# Mutations in a minibinder against a DUF4262 protein

The binder covered a patch of helices, strands and loops on a DUF4262 domain-containing protein from Verrucomicrobiaceae. This surface combined acidic clusters, exposed arginines and a group of aromatic and aliphatic side chains. All structures and effects on binding described here were computed, not measured.

Target sequence: MPDFPALLPEFRFRLPDDAGDEKLLGDVQEYGWHVVAIPDDAEGPGFAFTVGLYLRTLQPEILIMGIPMEPAHRILNAVGRRLVTGGTLVPDERYHGLVDGRDVCFRPIHKSWFHEYLGYANWFYRPSEVKFPAFQCFWPDSEGRFPWESGFDARFADRQIDLSLPDPDPLRGRQKT

Starting minibinder, 73 residues: MSESERLARAAIAEELKDRDVVVSRIKYWPSDRTWYVKAWVRETGADGRDTYDALFIYAIDEAGNITMRINLK

Structure prediction before any mutation:
Amino acid sequence: MPDFPALLPEFRFRLPDDAGDEKLLGDVQEYGWHVVAIPDDAEGPGFAFTVGLYLRTLQPEILIMGIPMEPAHRILNAVGRRLVTGGTLVPDERYHGLVDGRDVCFRPIHKSWFHEYLGYANWFYRPSEVKFPAFQCFWPDSEGRFPWESGFDARFADRQIDLSLPDPDPLRGRQKT
Amino acid sequence: MSESERLARAAIAEELKDRDVVVSRIKYWPSDRTWYVKAWVRETGADGRDTYDALFIYAIDEAGNITMRINLK
Repeated sequence: MPDFPALLPEFRFRLPDDAGDEKLLGDVQEYGWHVVAIPDDAEGPGFAFTVGLYLRTLQPEILIMGIPMEPAHRILNAVGRRLVTGGTLVPDERYHGLVDGRDVCFRPIHKSWFHEYLGYANWFYRPSEVKFPAFQCFWPDSEGRFPWESGFDARFADRQIDLSLPDPDPLRGRQKT
Repeated sequence: MSESERLARAAIAEELKDRDVVVSRIKYWPSDRTWYVKAWVRETGADGRDTYDALFIYAIDEAGNITMRINLK
């Protein structure tokens, strides 16, 4: 049985289809959430996100983009620990202490990105028909500026696609027929 | 169609030959000499309770070898 209170009483864990699912479901049950990490490819920066944080806290799943896996894991786990203690995340507010020497900001992820960026979270919640929110964690340049701020370092402009805006060129295969 | 594109397409066709698949994007990146493929694959959950389109990403080199496989669900 989980060691944390059930905040979504209709939620039911689904059966794993493969070893990756077993790891994800095991992590959620043992540690409270799982971190999915996707490497860089030619179409975009790598990213990482939580699965199970909403189940545990009723706070959003969190995605971070454009940084290496180990720092991404650390940041997402630090956010998760803060939310477990009853914290909340206010969009565009600066949060200190989650990244060494730097603030971060959060913005809600627009639903048009969920299929491409939050598929494993969709998989986790879908059988229970649970709709979950997700926020993107934005990180600043070396001068503490975020991508929307004047003077943001242009070398990092493409490392953080702004998922709070609608997807301008969504994948159109077999999403919802 | 270049030879490397043909090899990449053949590799994906073989990889997914028994699946219900729609390839949504095939794109070559010269900087790492790699074909990136996004494909939707119809999946049924192990408990039979849902059917969904899972997004897969593949990286395929110029010789047609798959060097990365990611199931994004």

In the starting model, binder Arg25 and Lys38 formed salt bridges with target Glu43, and Lys38 also reached target Glu116. Binder Asp50 and Asp53 paired with target arginines, while the C-terminal Lys73 lay against target Tyr120 and Trp123. Each design was made from and compared with the best one so far, called the reference, which was initially the starting minibinder.

## 1. V22S/D50P

V22S/D50P was predicted to impair binding severely. Binder Val22 had rested against target Arg174, and Asp50 had formed salt bridges with target Arg14 and Arg126. Proline removes that charge and constrains the loop, while serine offers less nonpolar surface. Either could explain why no reliable complex emerged.

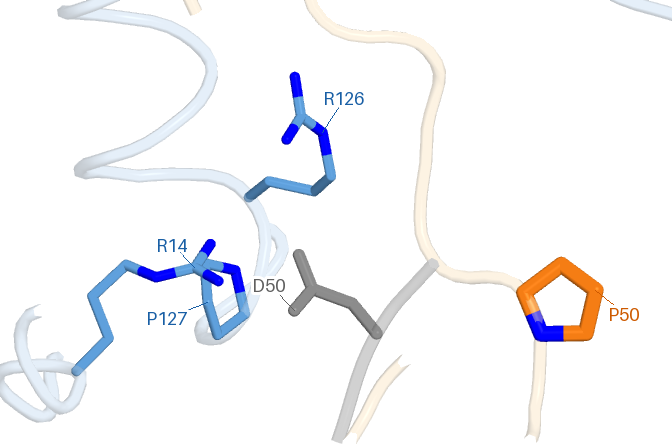
D50P laid onto the reference pose, with the old side chain gray, the new one orange and target Arg14, Arg126 and Pro127 blue. Dashes in these pictures mark polar contacts in a single prediction; the text counts only contacts that most of the models share.

## 2. W29R/K38R

With W29R/K38R, computed binding went down sharply. Binder Trp29 had contacted target Ala42, and Lys38 had bridged target Glu43 and Glu116. Although arginine complements this acidic region in charge, the binder could not be placed with confidence, suggesting that the new shapes fitted this reference poorly.

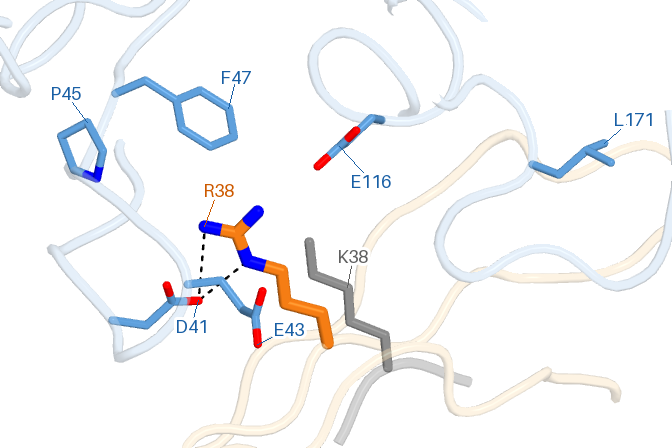
K38R with target Asp41, Glu43, Phe47 and Glu116.

## 3. D50Q/I57N

The D50Q/I57N design was expected to be a weaker binder. Glutamine removed the charge facing target Arg14 and Arg126, and asparagine replaced an isoleucine that only grazed target Asp41. Lost charge pairing was a plausible cause, but the new pose was uncertain and the mutations were not separated.

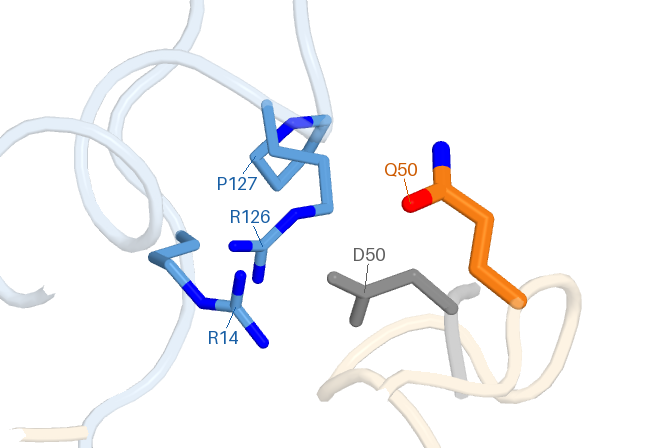
D50Q superimposed on the reference pose beside target Arg14, Arg126 and Pro127.

## 4. R25H/D47E

R25H/D47E came out far behind in the prediction. Binder Arg25 had paired with target Glu43, and Asp47 had lain against target Leu15. Histidine is shorter than arginine and mostly neutral, so it probably could not sustain the salt bridge, although no dependable pose was available to confirm this.

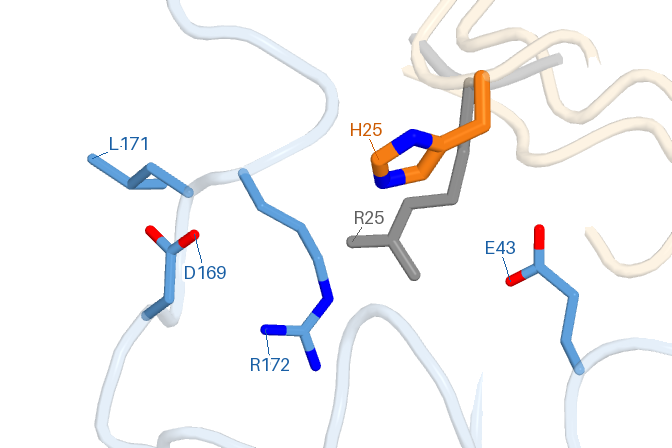
R25H with target Glu43, Asp169, Leu171 and Arg172.

## 5. D53N/K73R

D53N/K73R was predicted to be highly damaging, and the binder's placement became uncertain. Asparagine neutralized the partner of target Arg174. Binder Lys73 had paired with target Asp17 and Asp21 while fitting against Gly119, Tyr120 and Trp123. Arginine kept the charge, but its broader tip may not have suited that space.

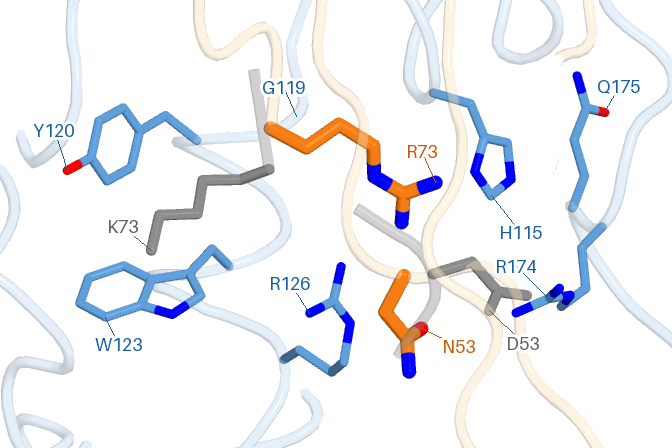
D53N/K73R overlaid on the reference pose with target His115, Tyr120, Trp123 and Arg174.

## 6. G45K/D50N

Computed binding fell steeply with G45K/D50N, and no convincing complex was found. Binder Gly45 had brushed target Arg14 and Asp17. Lysine added bulk and positive charge there just as asparagine removed the acid paired with target Arg14 and Arg126, which may have turned local attraction into repulsion.

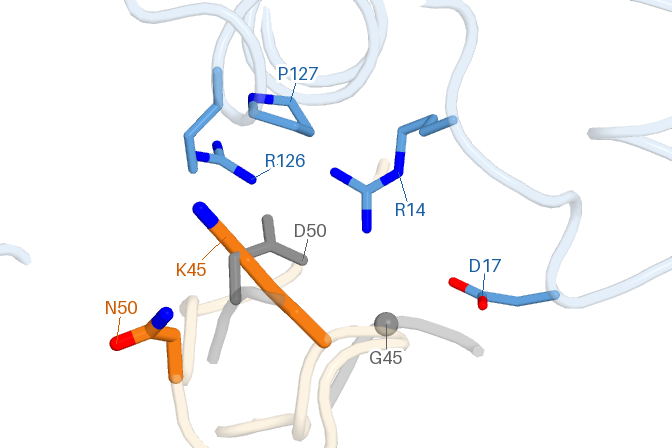
G45K/D50N placed on the reference pose near target Arg14, Asp17 and Arg126.

## 7. T44N/Y52W

T44N/Y52W was predicted to be tolerated, without a gain that would replace the reference. Binder Trp52 packed against target Trp123 and Arg126 as tyrosine had, but lacked its hydrogen bond to Trp123, suggesting that the bond was dispensable. Binder Asn44 lightly touched target Asp17, where threonine had made no stable contact, and Lys73 switched from target Asp17 to Asp18.

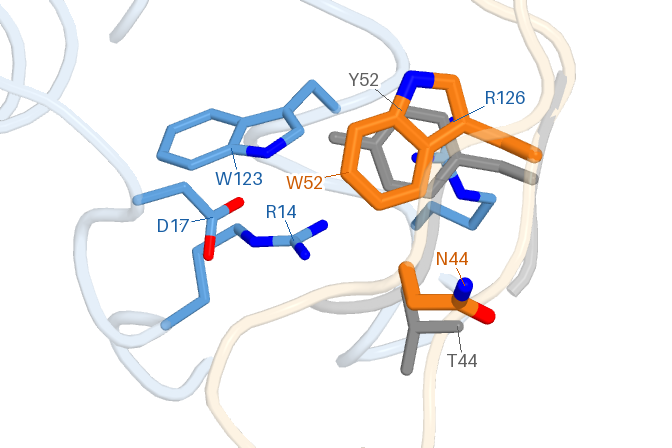
T44N/Y52W with target Arg14, Asp17, Trp123 and Arg126.

## 8. Y36K/D53E

Y36K/D53E was expected to give a much weaker binder. Lysine removed the ring that had covered target Asp41 and Ala42, and glutamate lengthened the acid paired with target Arg174. The pose was unresolved, which suggested that suitable charges alone could not make up for altered shape and reach.

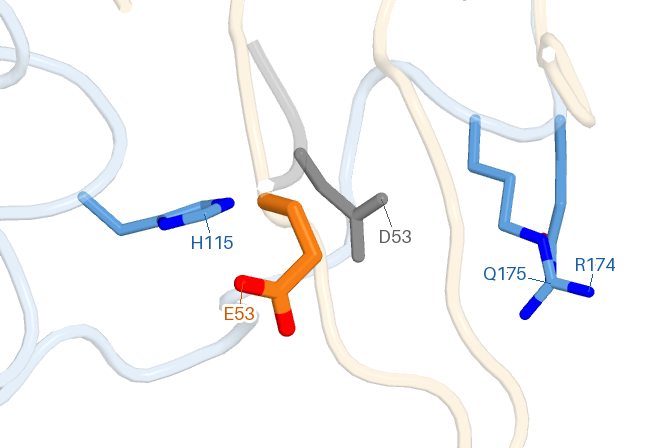
D53E with target His115, Arg174 and Gln175.

## 9. G45S/L55H

G45S/L55H came out far ahead in the prediction and became the reference. Binder Ser45 skimmed target Arg14 and Asp17 much as glycine had, while His55 gave up leucine's packing against target Glu116. Elsewhere, target Glu43 gained a hydrogen bond from binder Trp29 and packing from Tyr36, and binder Asp50 settled against target Arg14. Other contacts disappeared, including the salt bridge from binder Lys73 to target Asp17. The mutated residues' own contacts did not explain the gain.

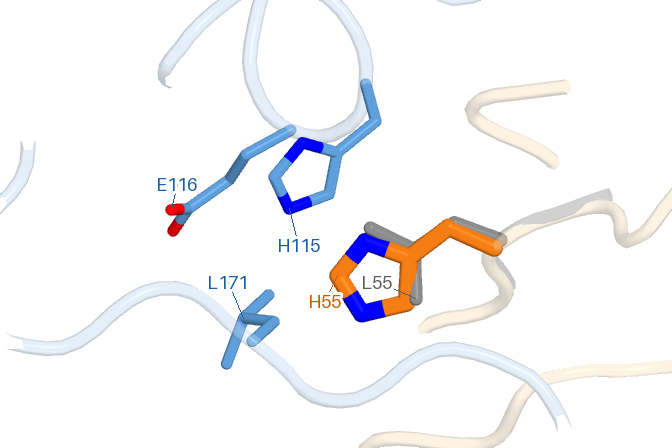
L55H with target His115, Glu116 and Leu171.

## 10. R6K/H55L

R6K/H55L left computed binding about the same and was not retained. The restored Leu55 again met target Glu116, while binder position 6, in the helix, stayed clear of the target. Binder Trp29 and Tyr36 lost contact with target Glu43. Since histidine appeared dispensable, Ser45 was the likelier source of the preceding gain, provided R6K had little effect.

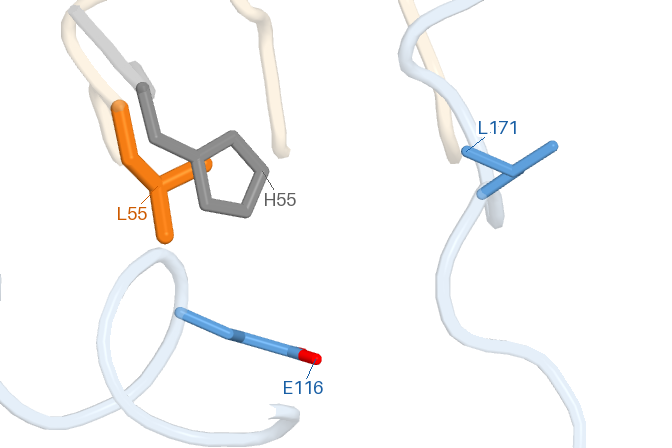
H55L with target Glu116 and Leu171.

## 11. V21A/R49F

V21A/R49F was predicted to impair binding greatly. Neither binder residue had a persistent target contact in the reference. Phe49 gained packing against target Arg126 and Pro127, while Ala21 remained unengaged. Binder Trp29 and Tyr36 lost target Glu43, but this had also happened without penalty in design 10, so the contacts left the decline unexplained.

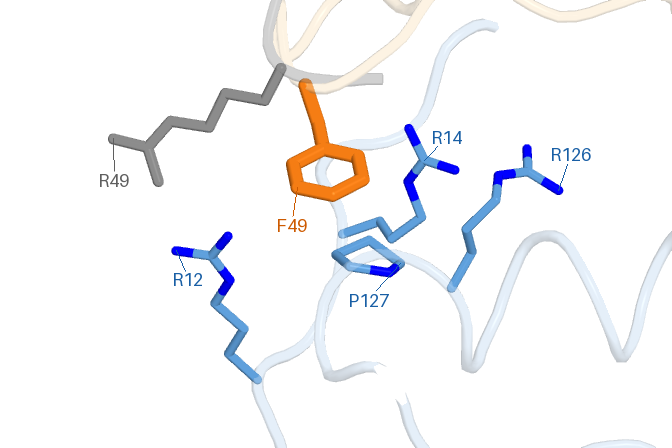
R49F with target Arg12, Arg14, Arg126 and Pro127.

## 12. S45D/D53V

The S45D/D53V design fell far behind in the prediction and had no well-defined pose. Aspartate replaced a serine close to target Arg14 and Asp17, and may have been repelled by the latter. Binder Asp53 had no stable contact in this reference, but valine could still have been a poor neighbor for the polar surface nearby.

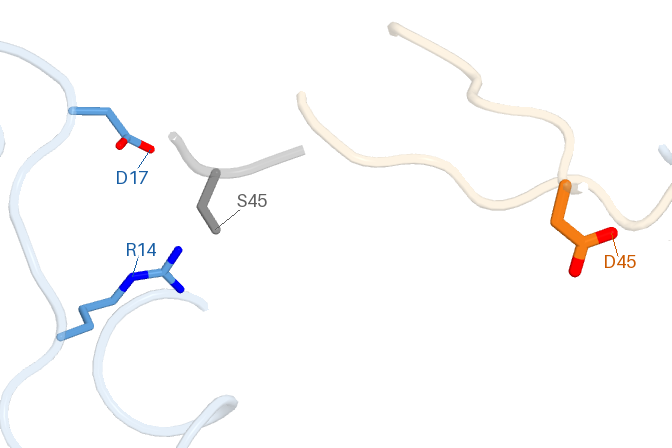
S45D mapped onto the reference pose beside target Arg14 and Asp17.

## 13. R42L/Y52H

Computed binding went down with R42L/Y52H. Binder His52 packed against and hydrogen-bonded to target Arg126 but lost tyrosine's contact with target Trp123. Binder Leu42 just reached target Arg174, replacing an unengaged arginine. Given that tryptophan had been tolerated at position 52, the smaller ring may have offered too little surface.

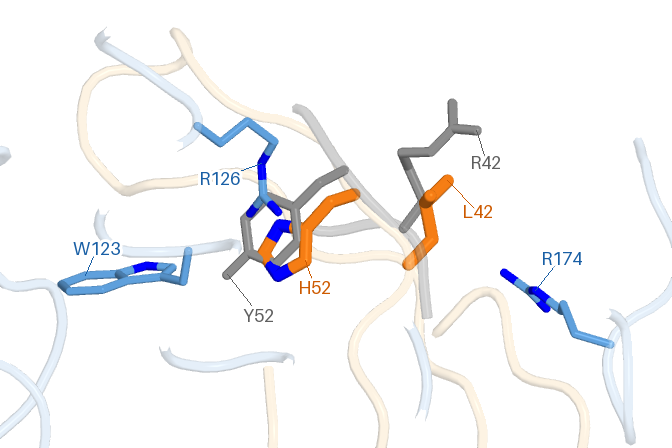
R42L/Y52H with target Trp123, Arg126 and Arg174.

## 14. L72V/K73E

L72V/K73E was predicted to be severely damaging, with no trustworthy placement of the binder. Its Leu72 had contacted target Ile38 and shared a backbone hydrogen bond with target Tyr120. Valine shortened that side chain, while glutamate reversed the charge paired with target Asp18 and Asp21, probably introducing repulsion.

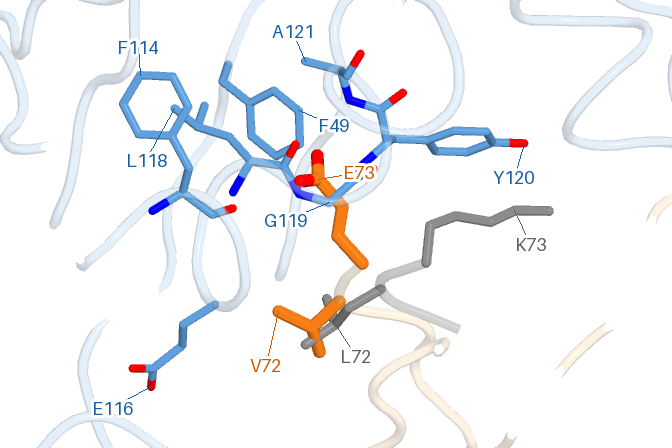
L72V/K73E laid over the reference pose with target Leu118, Gly119, Tyr120 and Ala121.

## 15. R42Y/K73Y

A far weaker binder was expected from R42Y/K73Y. Binder Arg42 had made no lasting contact, whereas Lys73 had combined packing with salt bridges to target Asp18 and Asp21. Tyrosine might suit target Tyr120 and Trp123 but cannot supply the charge, a possible reason why the complex was poorly defined.

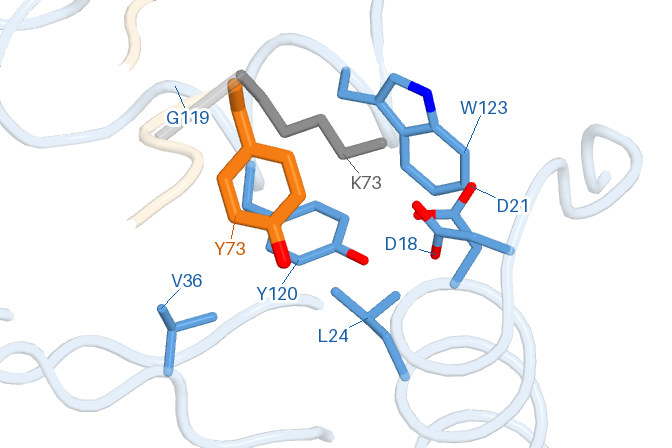
K73Y on the reference pose among target Asp18, Asp21, Tyr120 and Trp123.

## 16. H55F/N71F

H55F/N71F was predicted to improve binding, and both mutations were carried forward. Neither original residue had consistently engaged the target. Binder Phe55 now only grazed target Ile38, and Phe71 still had no regular partner. The pose shifted, however, and binder Arg25 gained a salt bridge with target Glu116 and packed against target Arg172 despite their like charges. Binder Trp29 and Tyr36 lost target Glu43. The benefit may have arisen from this repositioning and could not be assigned to either phenylalanine.

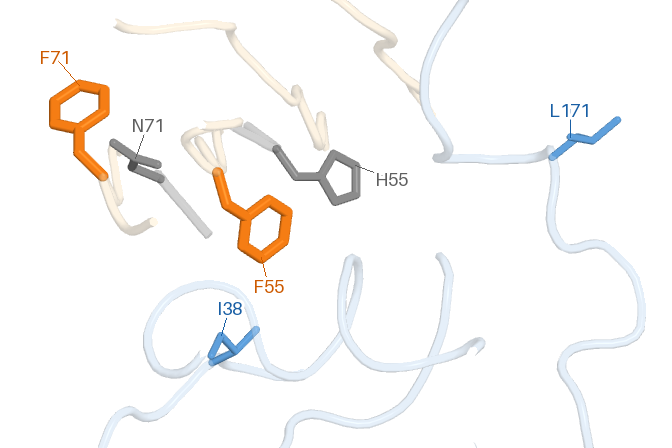
H55F/N71F with target Ile38 and Leu171.

## 17. D53T/K73R

With D53T/K73R, computed binding dropped sharply and the pose became unreliable. In the new reference, binder Asp53 had hydrogen-bonded to target His115, and Lys73 had engaged target Asp18, Asp21, Tyr120 and Trp123. As in design 5, arginine may have fitted poorly, but both designs also replaced Asp53, so the cause remained ambiguous.

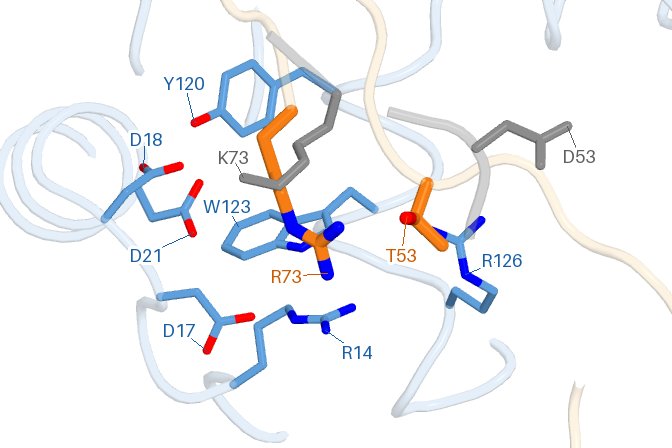
D53T/K73R superimposed on the reference pose with target Asp18, Asp21, Tyr120 and Trp123.

## 18. W29R/K38R

W29R/K38R was predicted to be advantageous this time and became the reference. Binder Arg29 kept tryptophan's packing against target Asp41 and Ala42, though not Asp40. Binder Lys38 had paired with target Asp41 and Glu43, whereas Arg38 bridged Asp41 and Glu116 while resting against Glu43. Binder Thr51 also gained a backbone hydrogen bond to target Arg126. The same pair had fallen far behind in design 2, so the intervening mutations and shifted pose may have let arginine span these acids.

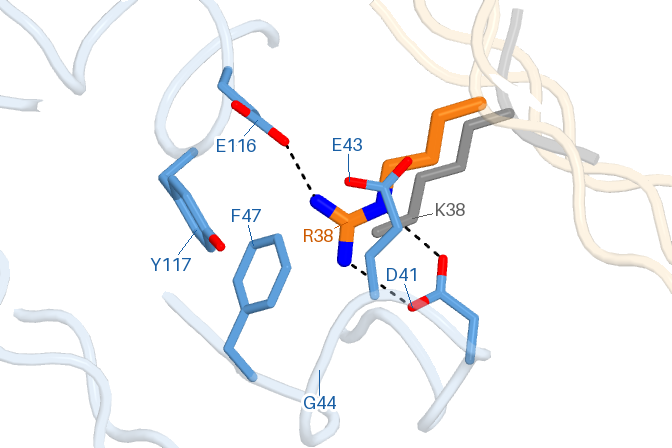
K38R with target Asp41, Glu43, Glu116 and Tyr117.

## The best design

Design 18 was the best overall and was expected to be a much stronger binder than the starting minibinder, from which it differed by W29R/K38R/G45S/L55F/N71F.

Final sequence: MSESERLARAAIAEELKDRDVVVSRIKYRPSDRTWYVRAWVRETSADGRDTYDAFFIYAIDEAGNITMRIFLK

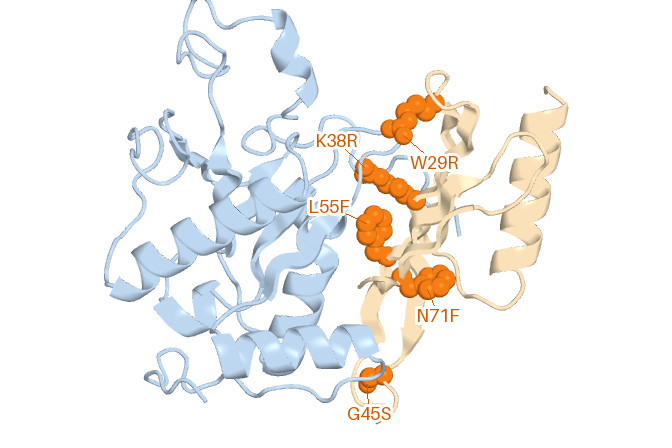
The final complex, with the target pale blue, the binder pale orange and side chains that differ from the start as orange spheres.

## What the target wants from a binder

The predictions favored charges matched to each part of the surface. In the confidently modelled final complex, binder Arg25 and Arg38 served the acidic cluster of target Asp41, Glu43 and Glu116. Binder Asp50 paired with target Arg14 and Arg126, and binder Lys73 with target Asp18 and Asp21. Binder Asp53 supplied a hydrogen bond to target His115.

They also favored a large aromatic residue at binder position 52 against target Trp123. Binder Tyr36 covered target Asp41 and Ala42, and the aliphatic Ile57, Ile70 and Leu72 covered the patch around target Val36, Ile38 and Pro39. A small, neutral serine at binder position 45 and phenylalanines at 55 and 71 accompanied predicted gains despite little direct contact.

The predictions argued against removing the charge at binder positions 25, 50 or 73, replacing Asp53, or adding a charge at 45, although each was tested only alongside another mutation. Even charge-preserving substitutions called for caution: designs containing D53E or K73R fell far behind, and arginines at 29 and 38 were favored only after other mutations had shifted the modelled pose.